The target was the monooxygenase AacuO.

Target sequence: MTAPASTQAATLKRFISAWEKWDAQEWISTFSDDFQQVTLPHSLSVPVRTRKEVEIVLPALVATVKSYQLQIHHVIHDPDNNKAVVYAASTGKLPWGDWNLEYAAFLTFTDDGGKVARLEEMLDTAFLQDFGPKFGKYLEENGGPVAVAAGGKQDLRSEA

Starting minibinder sequence: GGFDYFLSNLTAKELKKKFEAYKRKFNRRMKNNPGLSEENREYYYVILLMYYRYYLAAIAREAQ

Structure prediction before any mutation:
Amino acid sequence: MTAPASTQAATLKRFISAWEKWDAQEWISTFSDDFQQVTLPHSLSVPVRTRKEVEIVLPALVATVKSYQLQIHHVIHDPDNNKAVVYAASTGKLPWGDWNLEYAAFLTFTDDGGKVARLEEMLDTAFLQDFGPKFGKYLEENGGPVAVAAGGKQDLRSEA
Amino acid sequence: GGFDYFLSNLTAKELKKKFEAYKRKFNRRMKNNPGLSEENREYYYVILLMYYRYYLAAIAREAQ
């Protein structure tokens, strides 16, 4: 069952707008309750990220990458199949270097078209192989993803 | 992506060590913060389960 193309297009616009703003909560507001995020290519064997994990990790990523700028190259909307693709590149600043990522984002809409149910990102693997370990280490050294998302202002004294 | 990729490349032994370390931190945090909202407790619990889920995935991968 597919939704009207106009409903999907409105959802896609909200998704892209939140992404361009680099606003985690606005972006998450476009995701369905059962949202799944997939890292591609499949050869990386990265487990599917659940909605609950996205709610923790995405704000941490947003807090980590400063001066984020998104350049969208192409948007393809296939409304009969509840799909869209966004081919884009982004730049920004990390505590340890530069963020510079190119990707194709494959979206699947919900049956009513009002939310994004699945995001599959085909990523630049060279970048991911360098970035991933550094980001993981950064999160662990800075109190974990909740602390990083809060800008380091969580109640750390109660942990000592 | 990045954090997921980081965890997915660790061995089962490394993930078990991280899970156990995080579990101790989680238990201490819950004890020291009895007024923590249910939502905030769930966030910390989801992180604990994420380490465990990746540990189980590593066990399965290494058994192949």
């Amino acid at each position: 069952m597919t939704a009207p193309a106009s409903t999907q297009a409105a959802t896609l616009k909200r998704f892209i707008s939140a992404w361009e703003k680099w606003d985690a909560q606005e972006w998450i507001s476009t995701f369905s309750d059962d949202f799944q995020q997939v890292t591609l290519p499949h050869s990386l064997s990265v487990p599917v990220r659940t909605r609950k994990e996205v709610e923790i990790v995405l704000p941490a990523l947003v807090a980590t990458v400063k001066s984020y700028q998104l350049q969208i190259h192409h948007v393809i909307h296939d409304p009969d199949n509840n799909k869209a693709v966004v081919y884009a590149a982004s730049t920004g600043k990390l505590p340890w270097g530069d963020w510079n990522l190119e990707y194709a984002a494959f979206l699947t809409f919900t049956d009513d078209g009002g939310k994004v149910a699945r995001l599959e990102e085909m990523l630049d693997t060279a970048f991911l192989q360098d970035f991933g370990p550094k980001f993981g280490k950064y999160l662990e050294e800075n109190g974990g993803p909740v602390a990083v998302a809060a800008g380091g202002k969580q109640d750390l004294r109660s942990e000592a | 992506g990045g954090f997921d990729y980081f965890l997915s490349n660790l061995t089962a032994k490394e993930l078990k060590k991280k899970f156990e370390a995080y579990k101790r931190k989680f238990n201490r945090r819950m004890k020291n913060n009895p007024g923590l909202s249910e939502e905030n407790r769930e966030y910390y619990y989801v992180i604990l389960l994420m380490y465990y889920r990746y540990y189980l995935a590593a066990i399965a991968r290494e058994a192949q």

Every structure and outcome here was computed, with no binding experiment behind it.

The first design carried Y43K/Y44E in binder helix 3, where Tyr43 lay against target Ile56, and Tyr44 touched target Val146 and hydrogen-bonded to Gln154. With both mutations in place, predicted binding rose, and this became the baseline, the design to build on. Lys43 reached target Ile56 and Val146, while Glu44 only grazed Val146 and Leu156. These contacts did not readily explain the gain.

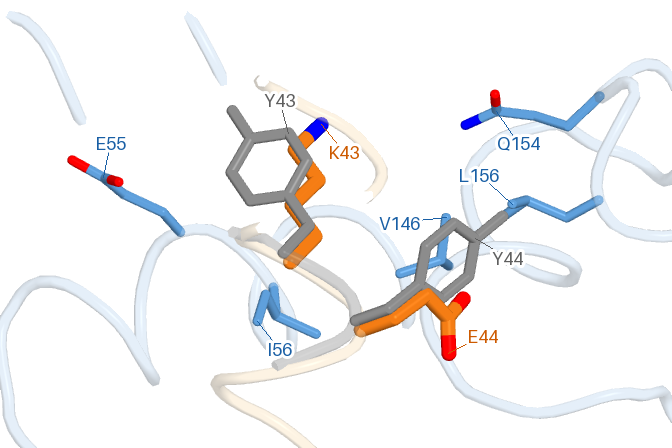
Y43K/Y44E near target Ile56, Val146 and Gln154, with old side chains gray, new ones orange and target residues blue. These views use one predicted model apiece and draw its polar contacts as dashes; the text follows the consensus of the predictions, so the two can differ.

Next came F3V/K18V. Binder Phe3, in helix 1, nestled among target Val57, Phe135, Gly136 and Leu139; binder Lys18, in helix 2, formed a salt bridge with target Glu140. The binder bearing both was predicted to fall far short of the baseline. Val3 kept only target Phe135 and Leu139, and Val18 made no lasting contact. Lost hydrophobic burial, lost charge pairing or both could have been responsible.

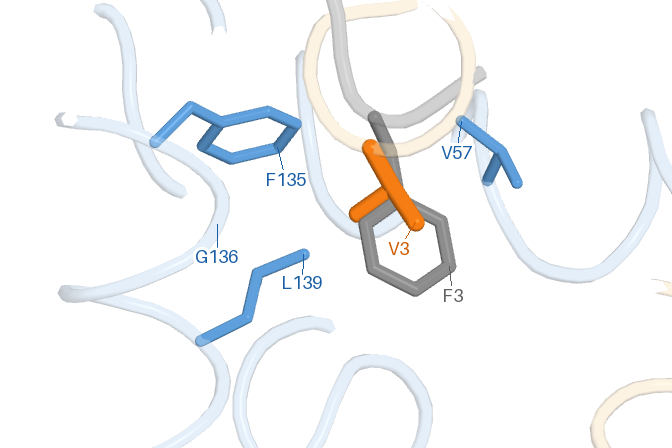
F3V beside target Val57, Phe135, Gly136 and Leu139.

V46Y enlarged a helix 3 valine that rested on target Lys52, Glu53 and Ile56. The variant was predicted to bind about as strongly as the baseline and was set aside. Tyrosine met the same residues, so its extra bulk apparently added little.

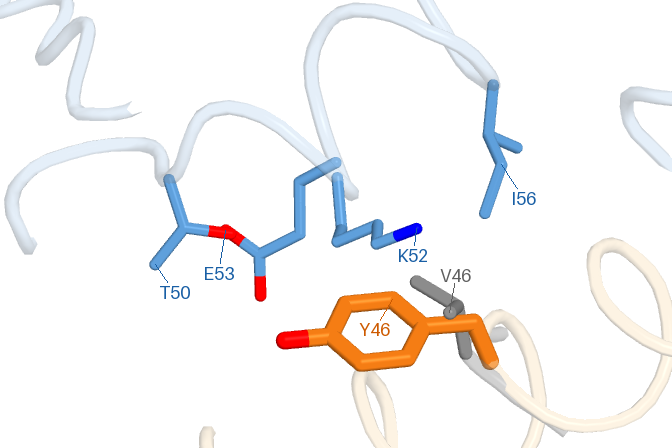
V46Y beside target Lys52, Glu53 and Ile56.

L36M/Y54R changed a loop leucine that brushed target Leu156 and a helix 3 tyrosine lying on target Pro47. The modelled complex was less stable, so the baseline stayed. Met36 settled against target Leu156, and Arg54 kept Pro47 while pairing with target Glu53. However, binder Arg53 lost its hydrogen bond to the target's Val48 backbone, and binder Asp4 sat near the like-charged Glu53, perhaps outweighing the new salt bridge.

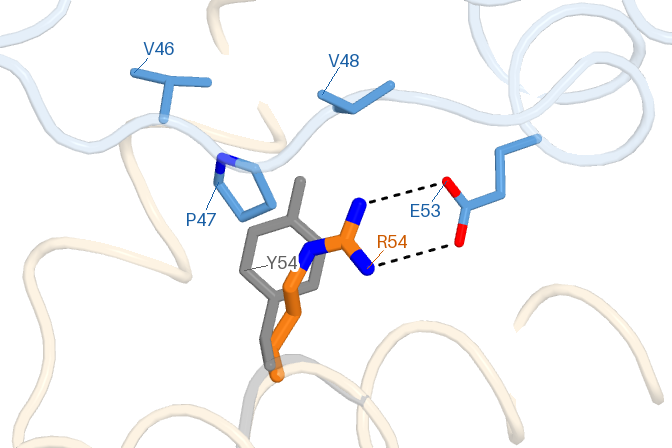
Y54R beside target Pro47, Val48 and Glu53.

R28N replaced a helix 2 arginine that hardly reached target Glu159. The computed verdict was essentially no change, and the mutation was dropped. Asn28 touched target Ser158 through Ala160 and hydrogen-bonded to the Ser158 backbone, but contacts at a possibly mobile chain end may have been worth little.

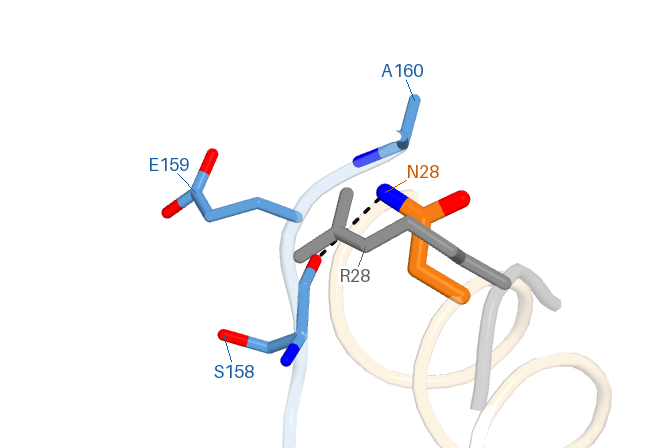
R28N beside target Ser158, Glu159 and Ala160.

F6Y added a hydroxyl to a helix 1 ring lying across target Pro133, Gly136 and Glu140. Its effect on predicted binding was favorable, and it joined the baseline. Tyr6 kept those contacts, reached target Lys137 and hydrogen-bonded to Glu140. The likely benefit was a polar bond gained without giving up the ring's packing.

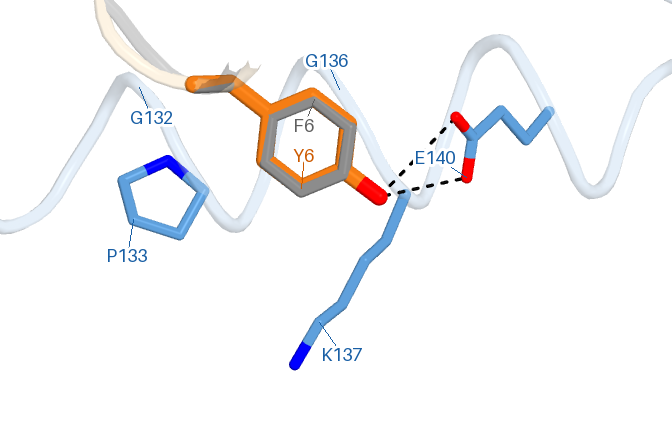
F6Y beside target Pro133, Gly136, Lys137 and Glu140.

F3W/R53K altered the binder's Phe3, on the patch around target Phe135, and its helix 3 Arg53, which bonded to target Glu53 and the Val48 backbone. With these in place, predicted binding stayed level, and neither was kept. Trp3 traded target Gly136 for Pro145, and Lys53 preserved both polar bonds, suggesting that each did much the same job as before.

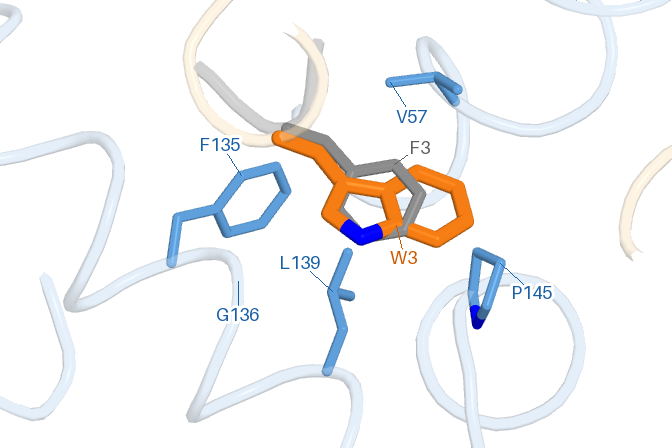
F3W beside target Val57, Phe135, Leu139 and Pro145.

N32D/L36M changed a helix 2 asparagine bonded to the target's Arg157 backbone, plus the loop leucine skimming target Leu156. This binder was predicted to perform like the baseline, which stood. Asp32 still hydrogen-bonded to target Arg157 but approached the negative Glu159, while Met36 leaned on target Leu156. Small gains and costs may have cancelled.

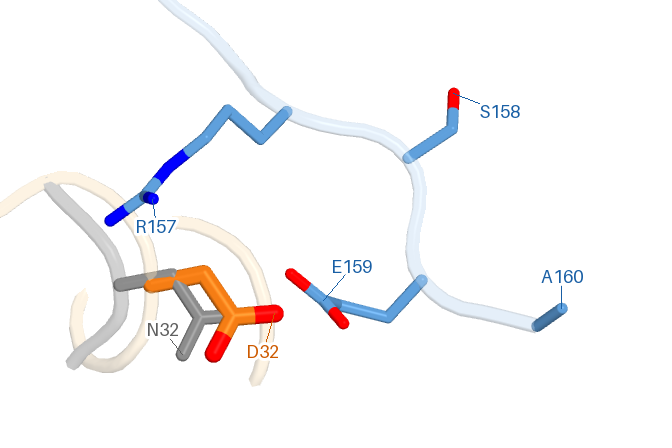
N32D beside target Arg157 and Glu159.

R53N shortened the binder side chain that held target Glu53 and the Val48 backbone. The variant was expected to bind about as tightly as the baseline and was not adopted. Asn53 had no persistent target contact, so the arginine's bonds seemed dispensable, perhaps because water could replace them.

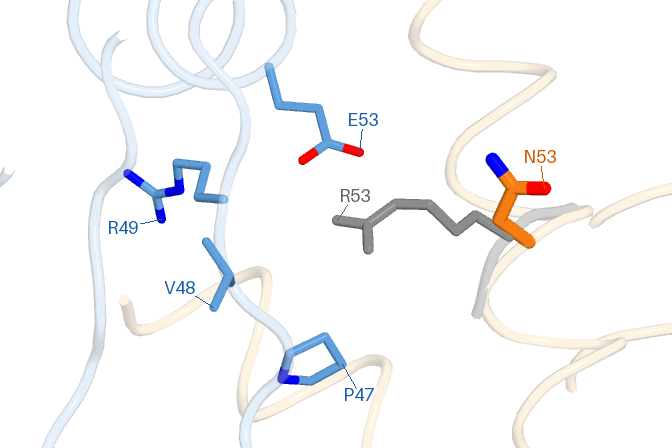
R53N near target Val48 and Glu53.

G2V/V46F replaced a loop glycine in faint contact with target Leu128, Phe131 and Phe135, among others, and the valine on target Lys52, Glu53 and Ile56. Following these mutations, the modelled complex was far less stable, and both were discarded. Val2 pressed against those hydrophobic residues and Phe46 kept the valine's partners, but binder Tyr6 lost its hold on target Glu140. Since tyrosine had been tolerated at binder position 46, crowding at position 2 was a plausible cause, though it was not tested alone.

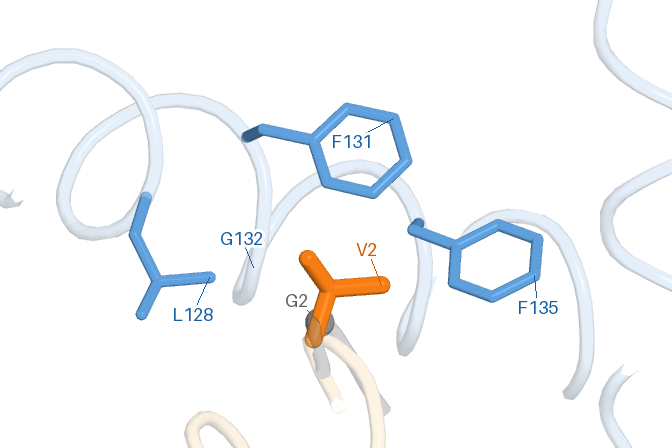
G2V beside target Leu128, Phe131, Gly132 and Phe135.

K18F/R28T changed two helix 2 residues, the lysine paired with target Glu140 and the arginine now touching target Ser158. The predicted verdict was impaired binding, leaving the baseline in place. Phe18 still touched Glu140, and Thr28 still touched Ser158. A neutral ring cannot form a salt bridge, which offered a likely, though unisolated, explanation.

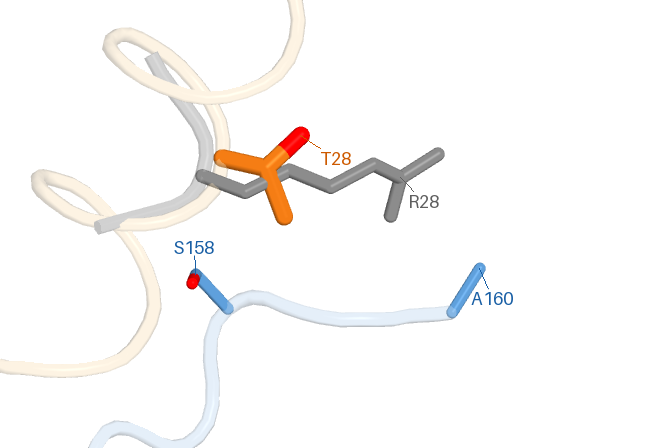
R28T beside target Ser158 and Ala160.

Y5L removed a helix 1 ring that spanned target Leu44, Leu128, Gln129 and Pro133. The effect on computed binding was slightly detrimental, so tyrosine stayed. Leu5 gained target Val46 but lost Pro133, suggesting that the smaller side chain covered this surface a little less well.

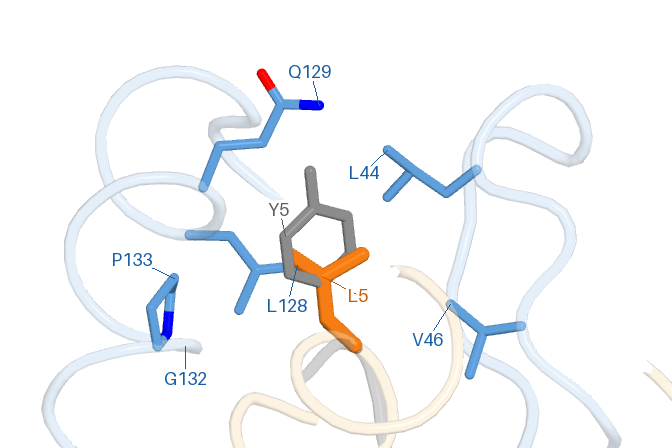
Y5L beside target Leu44, Val46, Leu128, Gln129 and Pro133.

Y54F took the hydroxyl off the binder ring resting on target Pro47. Predicted binding held level, and the baseline was unchanged. Phe54 lay on the same proline, so the hydroxyl appeared unnecessary.

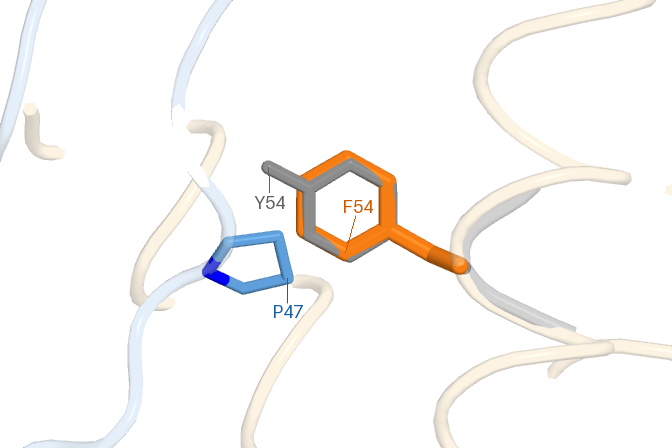
Y54F beside target Pro47.

R28T/R53N removed the binder arginines that met target Ser158 and target Val48 and Glu53, respectively. In the predictions, this binder roughly matched the baseline without replacing it. Thr28 stayed on Ser158 while Asn53 let go of the target, again suggesting that neither arginine was essential.

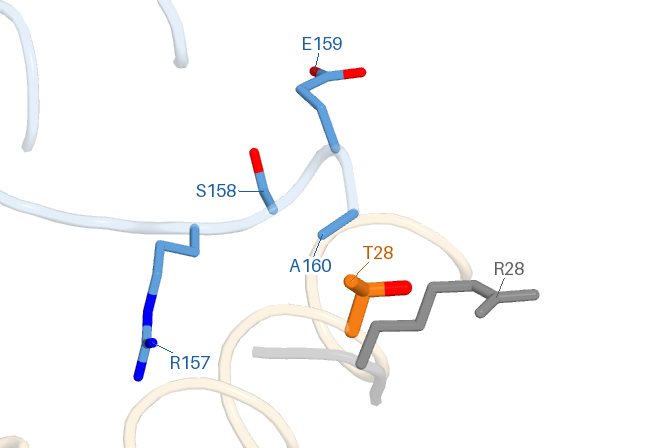
R28T near target Arg157, Ser158 and Glu159.

R28T/I47L paired that same mutation beside target Ser158 with one at a helix 3 isoleucine touching target Ile56, Pro145 and Val146. The variant was computed to bind about as strongly as the baseline and went no further. Thr28 added target Glu159, while Leu47 lost Val146 but retained target Ile56 and Pro145, which apparently sufficed.

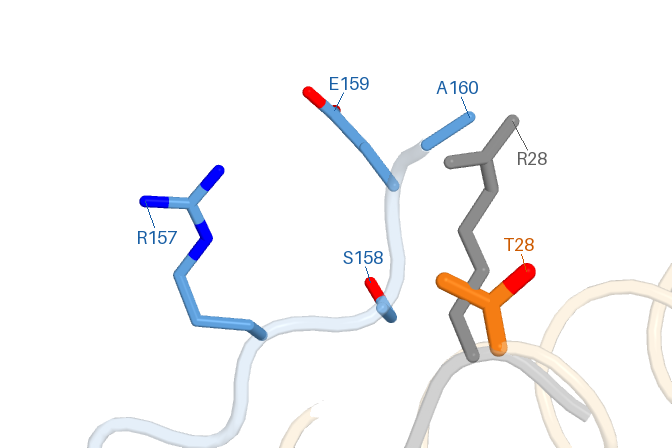
R28T alongside target Arg157 through Ala160.

G1M/R29L changed the binder's first residue, whose backbone hydrogen-bonded to target Thr39, and a helix 2 arginine that bonded to the target's Gly143 backbone and touched Leu156 and Ser158. The modelled complex was slightly more stable, making this the baseline. Met1 lay against target Trp99, Leu101, Tyr103 and Leu123, whereas Leu29 only brushed target Gln154. Flexible, nonpolar methionine plausibly suited those strand residues, but the two mutations were never separated.

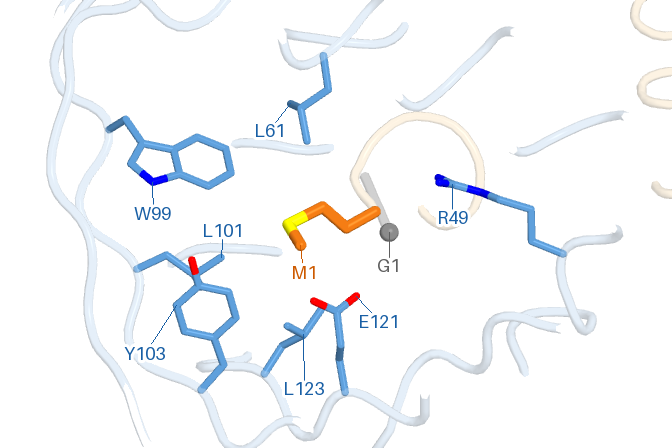
G1M beside target Trp99, Leu101, Tyr103 and Leu123.

I47V/Y54F trimmed the helix 3 isoleucine on target Ile56 and Pro145 and the tyrosine on target Pro47. The verdict for predicted binding was no real change, so neither was carried forward. Val47 kept only target Pro145, and Phe54 stayed on target Pro47, suggesting some latitude in side-chain size.

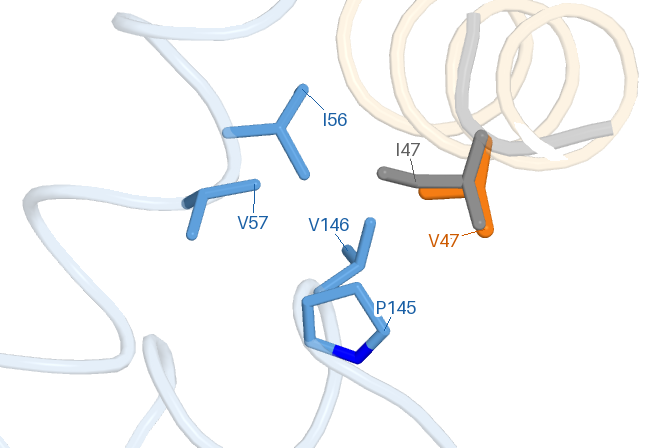
I47V near target Ile56 and Pro145.

The best design overall carried G1M/F6Y/R29L/Y43K/Y44E and was predicted to bind far better than the start, with an interface modelled confidently.

Final sequence: MGFDYYLSNLTAKELKKKFEAYKRKFNRLMKNNPGLSEENREKEYVILLMYYRYYLAAIAREAQ

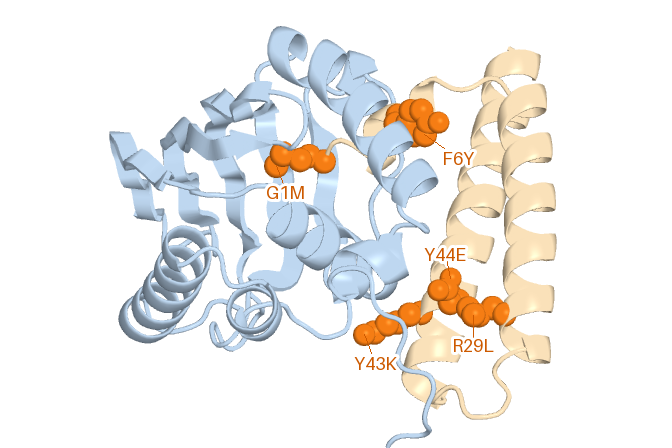
The final complex, with the target pale blue, the binder pale orange and side chains that differ from the start as orange spheres.

What, then, did this target want? The predictions favored hydrophobic and aromatic side chains at the binder's amino terminus: a large ring at position 3 for target Val57, Phe135 and Leu139, and tyrosine at position 5 for target Leu128 and Pro133. Methionine at position 1 helped slightly in company with Leu29. They also favored polar partners for target Glu140, supplied by binder Tyr6, Lys18 and the unvaried Tyr51, with Tyr6 the only gain traced to a single mutation.

Along binder helix 3, the predictions preferred Lys43 and Glu44, as a pair, to two tyrosines. They accepted several aliphatic residues at position 47 and either tyrosine or phenylalanine at 54, while binder Arg53 and added contacts with the target's tail seemed to matter little. The changes to avoid, each inferred from paired mutations, were shrinking binder Phe3, removing the charge of Lys18, enlarging Gly2 and exchanging the ring at position 54 for arginine.